Scientist: Which surface of the target does this binder cover?

Colleague: A stretch of helices and adjoining loops, mixing nonpolar side chains with arginines, on a GST N-terminal domain-containing protein from Alphaproteobacteria. Every structure and binding effect we discuss is computed, not measured.

Scientist: The target sequence is: MPDMSTAPVLYSFRRCPYAMRARLALVASQTECVVREIRLAAKPEAMLAASPKGTVPVLVLPDNIVLDESLDIMRWAESVRSSVYE

Our first template, the design that mutations are made on, is a 70-residue minibinder: PKSLEEAHKEFKKTMEEEPEETAKEWIEEEGSSEETGEGYEEKVKKYVEEQLKTLEEFYEKLVKKLSEEQ

The predicted pose of the binder on its target:
Amino acid sequence: MPDMSTAPVLYSFRRCPYAMRARLALVASQTECVVREIRLAAKPEAMLAASPKGTVPVLVLPDNIVLDESLDIMRWAESVRSSVYE
Amino acid sequence: PKSLEEAHKEFKKTMEEEPEETAKEWIEEEGSSEETGEGYEEKVKKYVEEQLKTLEEFYEKLVKKLSEEQ
């Protein structure tokens, strides 16, 4: 059976401000994810398959739901955070 | 937590130390032929300053939201 508990994967470019803000939101929400640092000149095939737009950040969730806009990632992180909000 | 603070410090340092690389995608998207010498360095500086301000504001929002959970 596939491992349904795999962590989210974040494709990130170290110097990208949009990816930085997404990573801050993920850290604040205590979302464990696998960060895959990419090179702009050699974007991974898996990233391009998940997001044809081909820009970072791209967050791939365990059920293959893809968030490829930094604002969507930030809003998603806030929503998982608010599920524990008191 | 220290990991949020550490990430914020790391990102701020990266933007400050590598301003042209920080702005690279923005400059290419805004004007593919605009990588001239005139005003280029000033455009990079302004963009990076704006991104640093945005990062700081977002960081402060996150810290404030976490403190409100007590």
């Amino acid at each position: 059976m596939p491992d349904m508990s795999t962590a989210p994967v974040l494709y990130s470019f170290r110097r990208c401000p949009y990816a930085m803000r997404a990573r801050l939101a993920l850290v604040a929400s205590q979302t464990e994810c696998v960060v895959r640092e990419i090179r702009l000149a050699a974007k991974p095939e898996a990233m391009l398959a998940a997001s044809p737009k081909g820009t970072v950040p791209v967050l791939v969730l365990p059920d293959n739901i893809v968030l490829d806009e930094s604002l969507d990632i930030m809003r998603w992180a806030e929503s998982v955070r608010s599920s524990v909000y008191e | 937590p220290k990991s949020l603070e550490e990430a914020h410090k790391e990102f701020k340092k990266t933007m400050e130390e590598e301003p042209e690389e920080t702005a690279k995608e923005w400059i290419e998207e805004e004007g593919s032929s605009e990588e001239t010498g005139e005003g280029y360095e000033e455009k990079v500086k302004k963009y990076v300053e704006e991104q640093l301000k945005t990062l700081e504001e977002f960081y402060e929002k996150l810290v404030k939201k976490l403190s409100e959970e007590q």

Does mutating the binder's glutamine 51 to histidine improve binding?

Colleague: No, it's predicted to be roughly neutral. On helix 3, histidine preserves the packing on target Pro17 and the hydrogen bond to Arg21, and adds contact with Tyr18. A tie leaves the template unchanged.

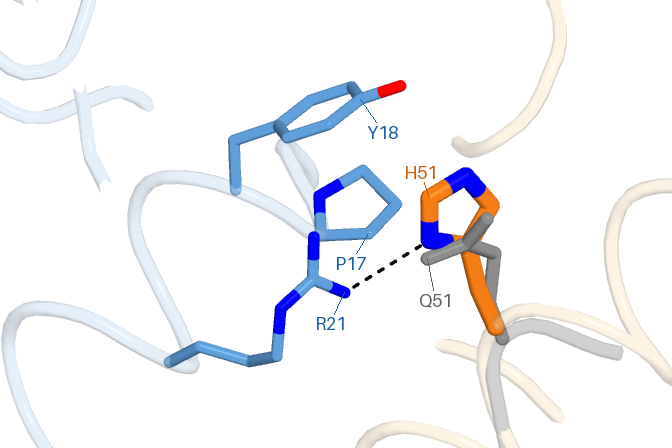
Glutamine 51 (gray) to histidine (orange), with target Pro17, Tyr18 and Arg21 (blue). Only one of the repeated predictions is pictured each time, with dashes for its possible hydrogen bonds; the text follows the consensus of the predictions, so the two can differ.

Scientist: What does glutamate 18 to aspartate do to the strength of the complex?

Colleague: Nothing notable, as modelled. The shorter loop residue loses its salt bridges to target Arg14 and Arg15, but binder Thr14 and Glu17 form new contacts there, perhaps compensating.

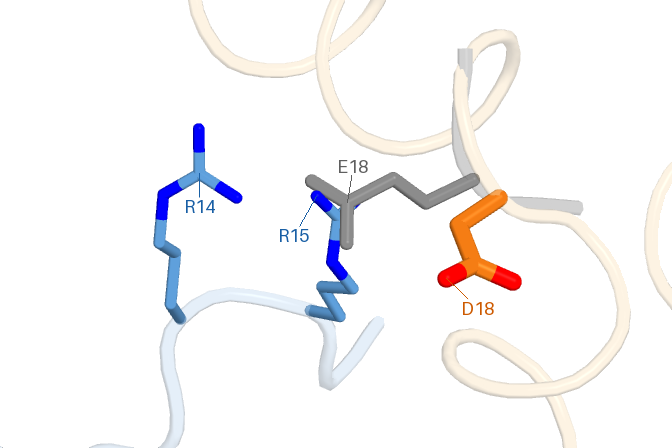
Glutamate 18 to aspartate, with target Arg14 and Arg15.

Scientist: Does the phenylalanine 11 to histidine variant show enhanced affinity?

Colleague: No, predicted affinity is diminished. Either ring reaches from helix 1 to target Met20, Arg23 and Leu24, so contacts alone don't explain it.

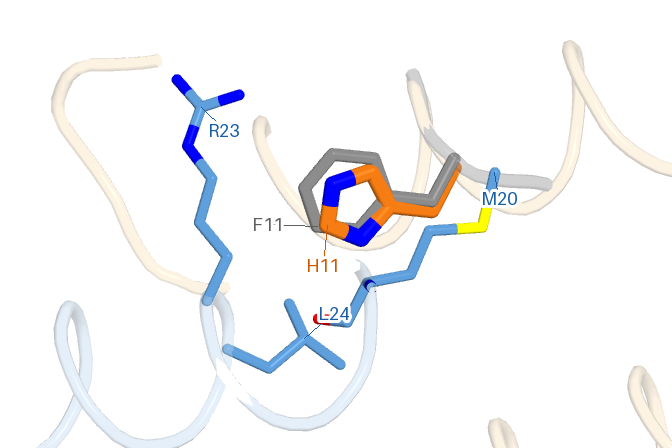
Phenylalanine 11 to histidine, with target Met20, Arg23 and Leu24.

Scientist: Is leucine 4 to glutamate an improvement or a regression?

Colleague: A predicted regression. Leucine, early in helix 1, rests against target Leu24, Val27 and Ala28, which glutamate only grazes. A charge probably suits that nonpolar patch poorly.

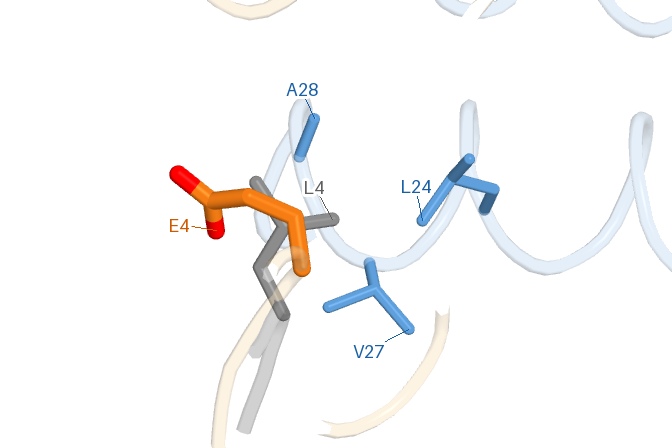
Leucine 4 to glutamate, with target Leu24, Val27 and Ala28.

Scientist: Does binding improve with leucine 4 to phenylalanine, phenylalanine 11 to leucine, lysine 61 to tyrosine and leucine 62 to phenylalanine?

Colleague: No, predicted binding is far worse, and the binder can't be placed reliably. Binder Leu4, Phe11 and Leu62 all meet target Leu24 in the template, so reshaping them together may spoil that fit.

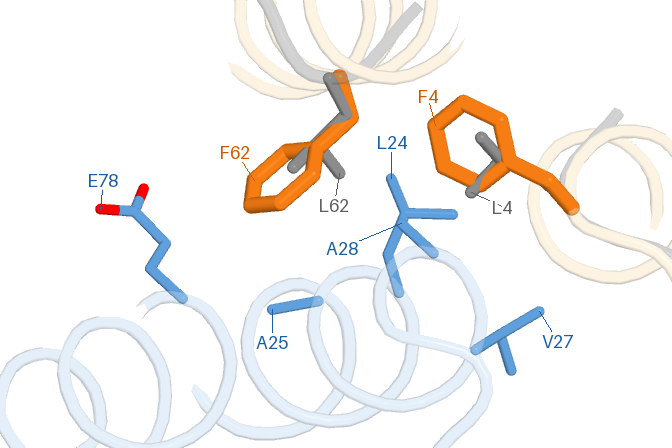
Leucines 4 and 62 to phenylalanine, with target Leu24, Val27 and Ala28.

Scientist: What do serine 3 to asparagine, glutamate 25 to arginine, tyrosine 47 to arginine and tyrosine 59 to lysine do to the complex?

Colleague: They're predicted to weaken it greatly. On helix 2, residue 25 leaves target Leu40 for Cys16 and a hydrogen bond to the Val56 backbone; the other positions make little contact. Added positive charge may be unwelcome near this arginine-rich surface.

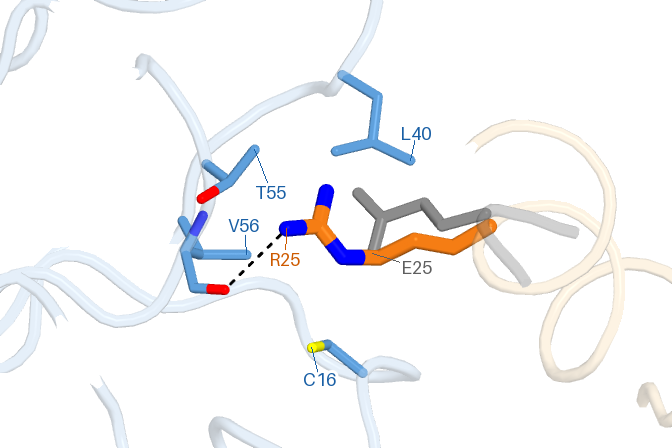
Glutamate 25 to arginine, with target Cys16, Leu40 and Val56.

Scientist: Is affinity enhanced by phenylalanine 11 to alanine, leucine 55 to phenylalanine, leucine 66 to lysine and glutamate 69 to leucine?

Colleague: No, computed affinity is sharply diminished. Ala11 no longer reaches target Arg23 or Leu24, while target Arg81 loses its salt bridge to residue 69 and most contact with residue 66. These losses may outweigh new packing, such as binder Phe55 on target Met20.

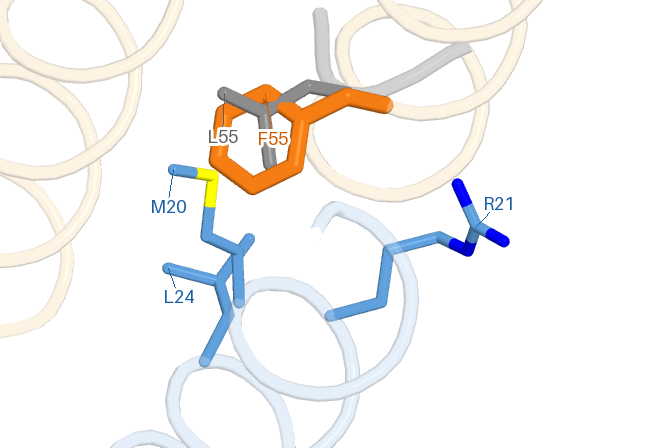
Leucine 55 to phenylalanine, with target Met20, Arg21 and Leu24.

Scientist: Is combining alanine 7 to leucine, threonine 22 to valine, glutamate 25 to alanine and tryptophan 26 to glycine an improvement or a regression?

Colleague: A predicted improvement, and this variant becomes the template. On helix 1, Leu7 lies against target Arg23 and Leu24, where alanine hardly reached. On helix 2, Val22 adds target Arg15, Ala25 exchanges target Leu40 for Phe13 and Cys16, and Gly26 skims the surface. Binder Glu30 also gains a hydrogen bond to target Tyr18. Broader nonpolar packing plausibly helps, though no single mutation can be credited.

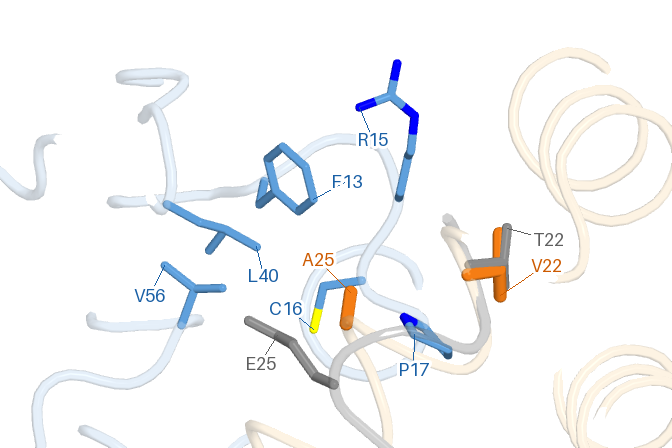
Glutamate 25 to alanine and threonine 22 to valine, with target Phe13, Arg15, Cys16 and Pro17.

Scientist: Does threonine 14 to isoleucine improve binding?

Colleague: No, it's roughly neutral in the prediction, so threonine stays. This helix 1 position already meets target Arg15 and Met20, and reaching Arg14 apparently adds little.

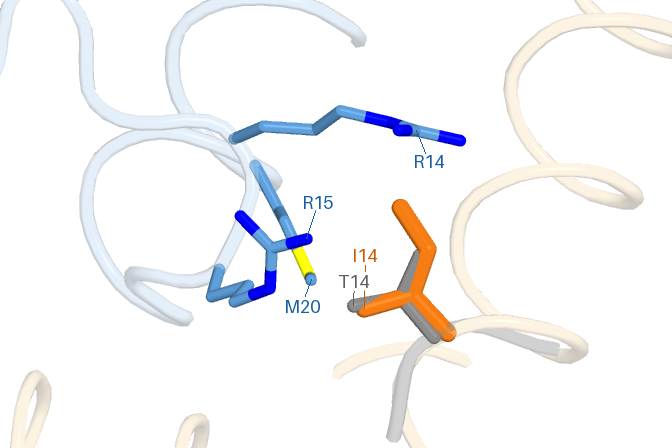
Threonine 14 to isoleucine, with target Arg14, Arg15 and Met20.

Scientist: What does phenylalanine 11 to asparagine do to the complex?

Colleague: Nothing notable to its predicted strength. Asparagine keeps target Met20 but gives up Arg23 and Leu24. Binder Leu7 now covers both, which may explain why this template tolerates a polar replacement when the earlier one suffered with histidine.

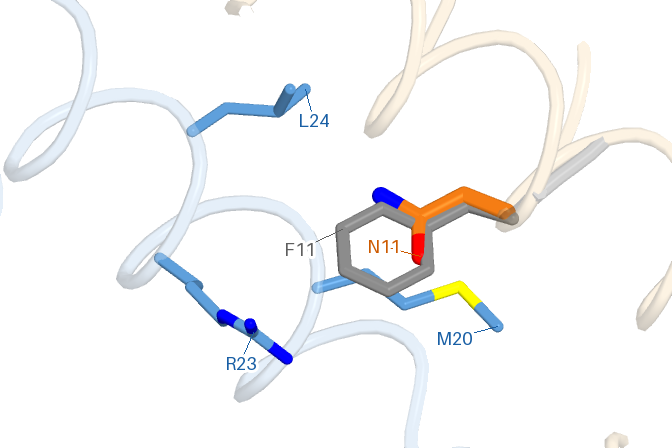
Phenylalanine 11 to asparagine, with target Met20, Arg23 and Leu24.

Scientist: Do serine 3 to tyrosine, glutamate 18 to tryptophan, valine 22 to glutamate and glutamate 28 to leucine enhance affinity?

Colleague: No, expected affinity is greatly diminished. Tryptophan can't make residue 18's salt bridges to target Arg14 and Arg15. Glu22 pairs with target Arg15 but leaves Pro17, and binder Glu30 loses target Tyr18. Any of these losses could contribute.

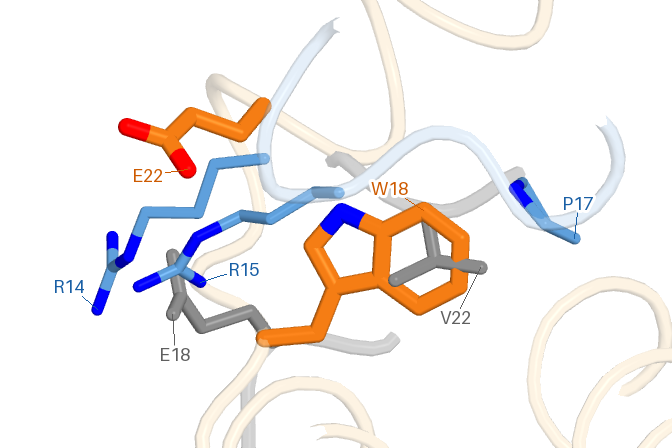
Glutamate 18 to tryptophan and valine 22 to glutamate, with target Arg14, Arg15 and Pro17.

Scientist: Are leucine 4 to glutamate, leucine 7 to methionine, glutamate 18 to glutamine and glutamine 51 to arginine together an improvement or a regression?

Colleague: A large predicted regression, with no trustworthy pose to inspect. The variant repeats the unfavorable Glu4, removes a charge that paired with target arginines, and may set a positive charge against target Arg21.

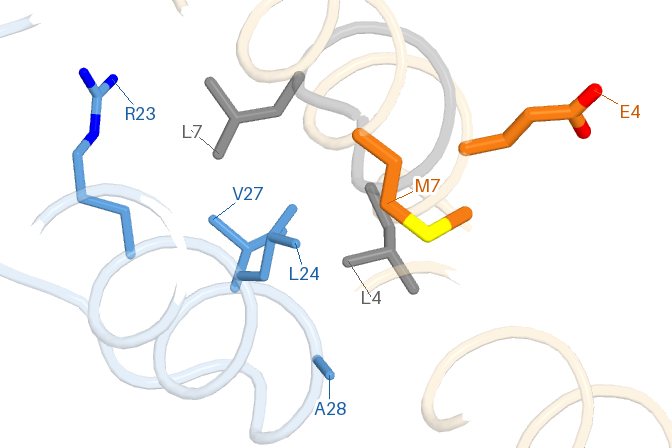
Leucine 4 to glutamate and leucine 7 to methionine, laid onto the template's pose, with target Arg23, Leu24, Val27 and Ala28.

Scientist: Does glutamate 29 to tryptophan improve binding?

Colleague: No, modelled binding is about the same. Glutamate on helix 2 touches target Cys16, Thr55 and Val56, whereas tryptophan finds no lasting contact, and binder Glu30 loses target Tyr18. The tie suggests Glu29 contributes little overall.

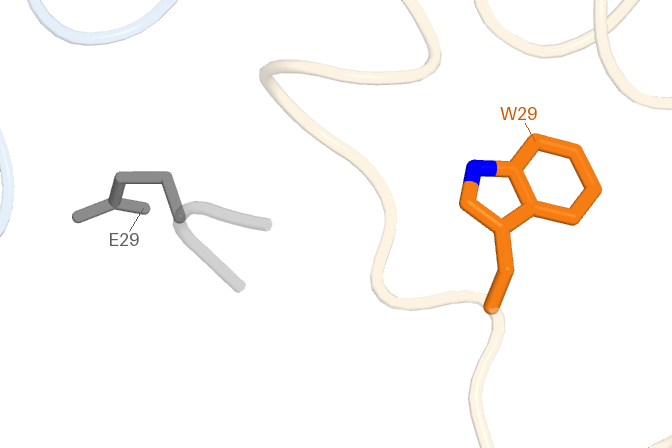
Glutamate 29 to tryptophan, with the template laid onto the variant's pose and no target residue close enough to draw.

Scientist: What do methionine 15 to glycine, alanine 25 to threonine, phenylalanine 58 to methionine and leucine 62 to methionine do to the complex?

Colleague: They weaken it severely in the prediction, leaving the binder's placement uncertain. Glycine removes the side chain covering target Pro17 and Met20 and may loosen helix 1. Flexible methionines may also fit less well around target Leu24, but these effects can't be separated.

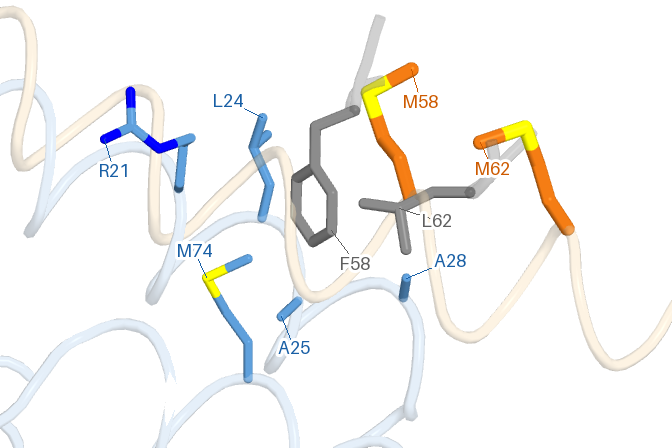
Phenylalanine 58 and leucine 62 to methionine, laid onto the template's pose, with target Arg21, Leu24, Ala28 and Met74.

Scientist: Does the glutamate 29 to alanine variant show enhanced affinity?

Colleague: Yes, predicted affinity is enhanced, making this the template. Alanine trades target Cys16, Thr55 and Val56 for Tyr18. Tryptophan also removed the charge, without benefit, so small size probably matters: alanine fits against target Tyr18 while binder Glu30 keeps its hydrogen bond there.

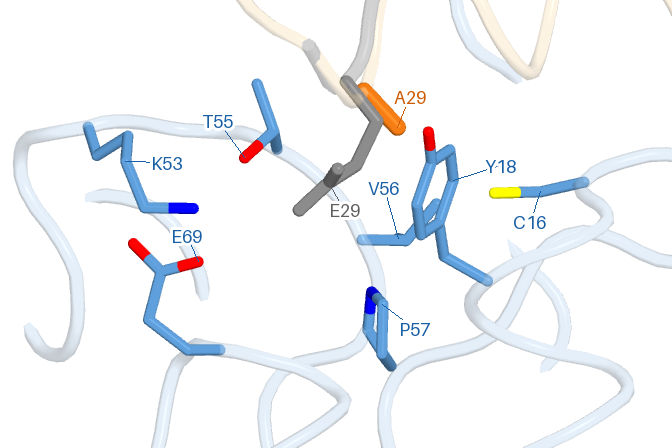
Glutamate 29 to alanine, with target Cys16, Tyr18, Thr55 and Val56.

Scientist: Is glutamate 69 to asparagine an improvement or a regression?

Colleague: Neither; it's predicted to perform on par, so glutamate stays. The salt bridge from the end of helix 3 to target Arg81 disappears, suggesting it is dispensable.

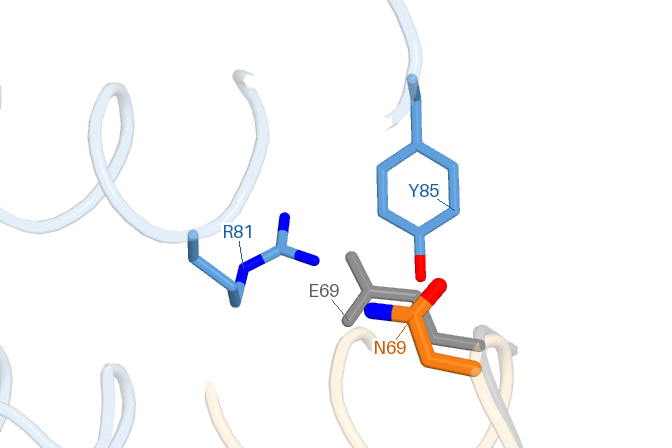
Glutamate 69 to asparagine, with target Arg81 and Tyr85.

Scientist: Which design comes out best overall?

Colleague: The one carrying Leu7, Val22, Ala25, Gly26 and Ala29. It has a confidently modelled interface and is predicted to bind better than the start: PKSLEELHKEFKKTMEEEPEEVAKAGIEAEGSSEETGEGYEEKVKKYVEEQLKTLEEFYEKLVKKLSEEQ

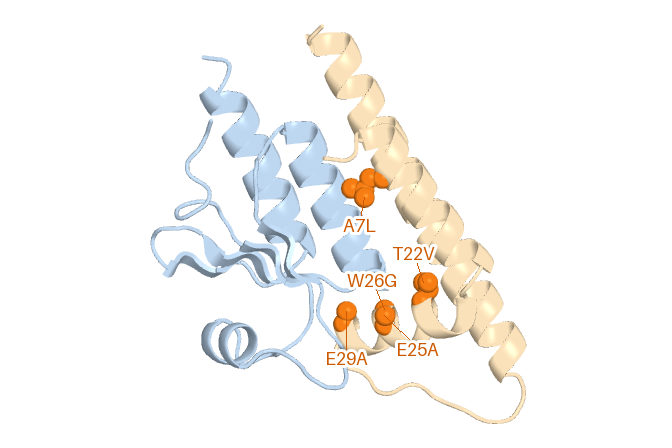
The final complex, with the target pale blue, the binder pale orange and side chains that differ from the start as orange spheres.

Scientist: So what does this target want from a binder?

Colleague: The predictions favor nonpolar cover from target Pro17 to Ala28, supplied by binder Leu4, Leu7, Phe11, Met15, Val22, Leu55, Phe58 and Leu62, though most are never varied alone. They favor small residues at binder positions 25, 26 and 29, most clearly 29. The best design also keeps an acid at 18 near target Arg14 and Arg15, and hydrogen-bonding side chains at 30 and 51 for target Tyr18 and Arg21.

Binder positions 14 and 69 allow some latitude, as does 11 in the later template. The predictions argue against glutamate at 4 and, less certainly, against adding positive charge or reshaping several nonpolar contacts around target Leu24 at once.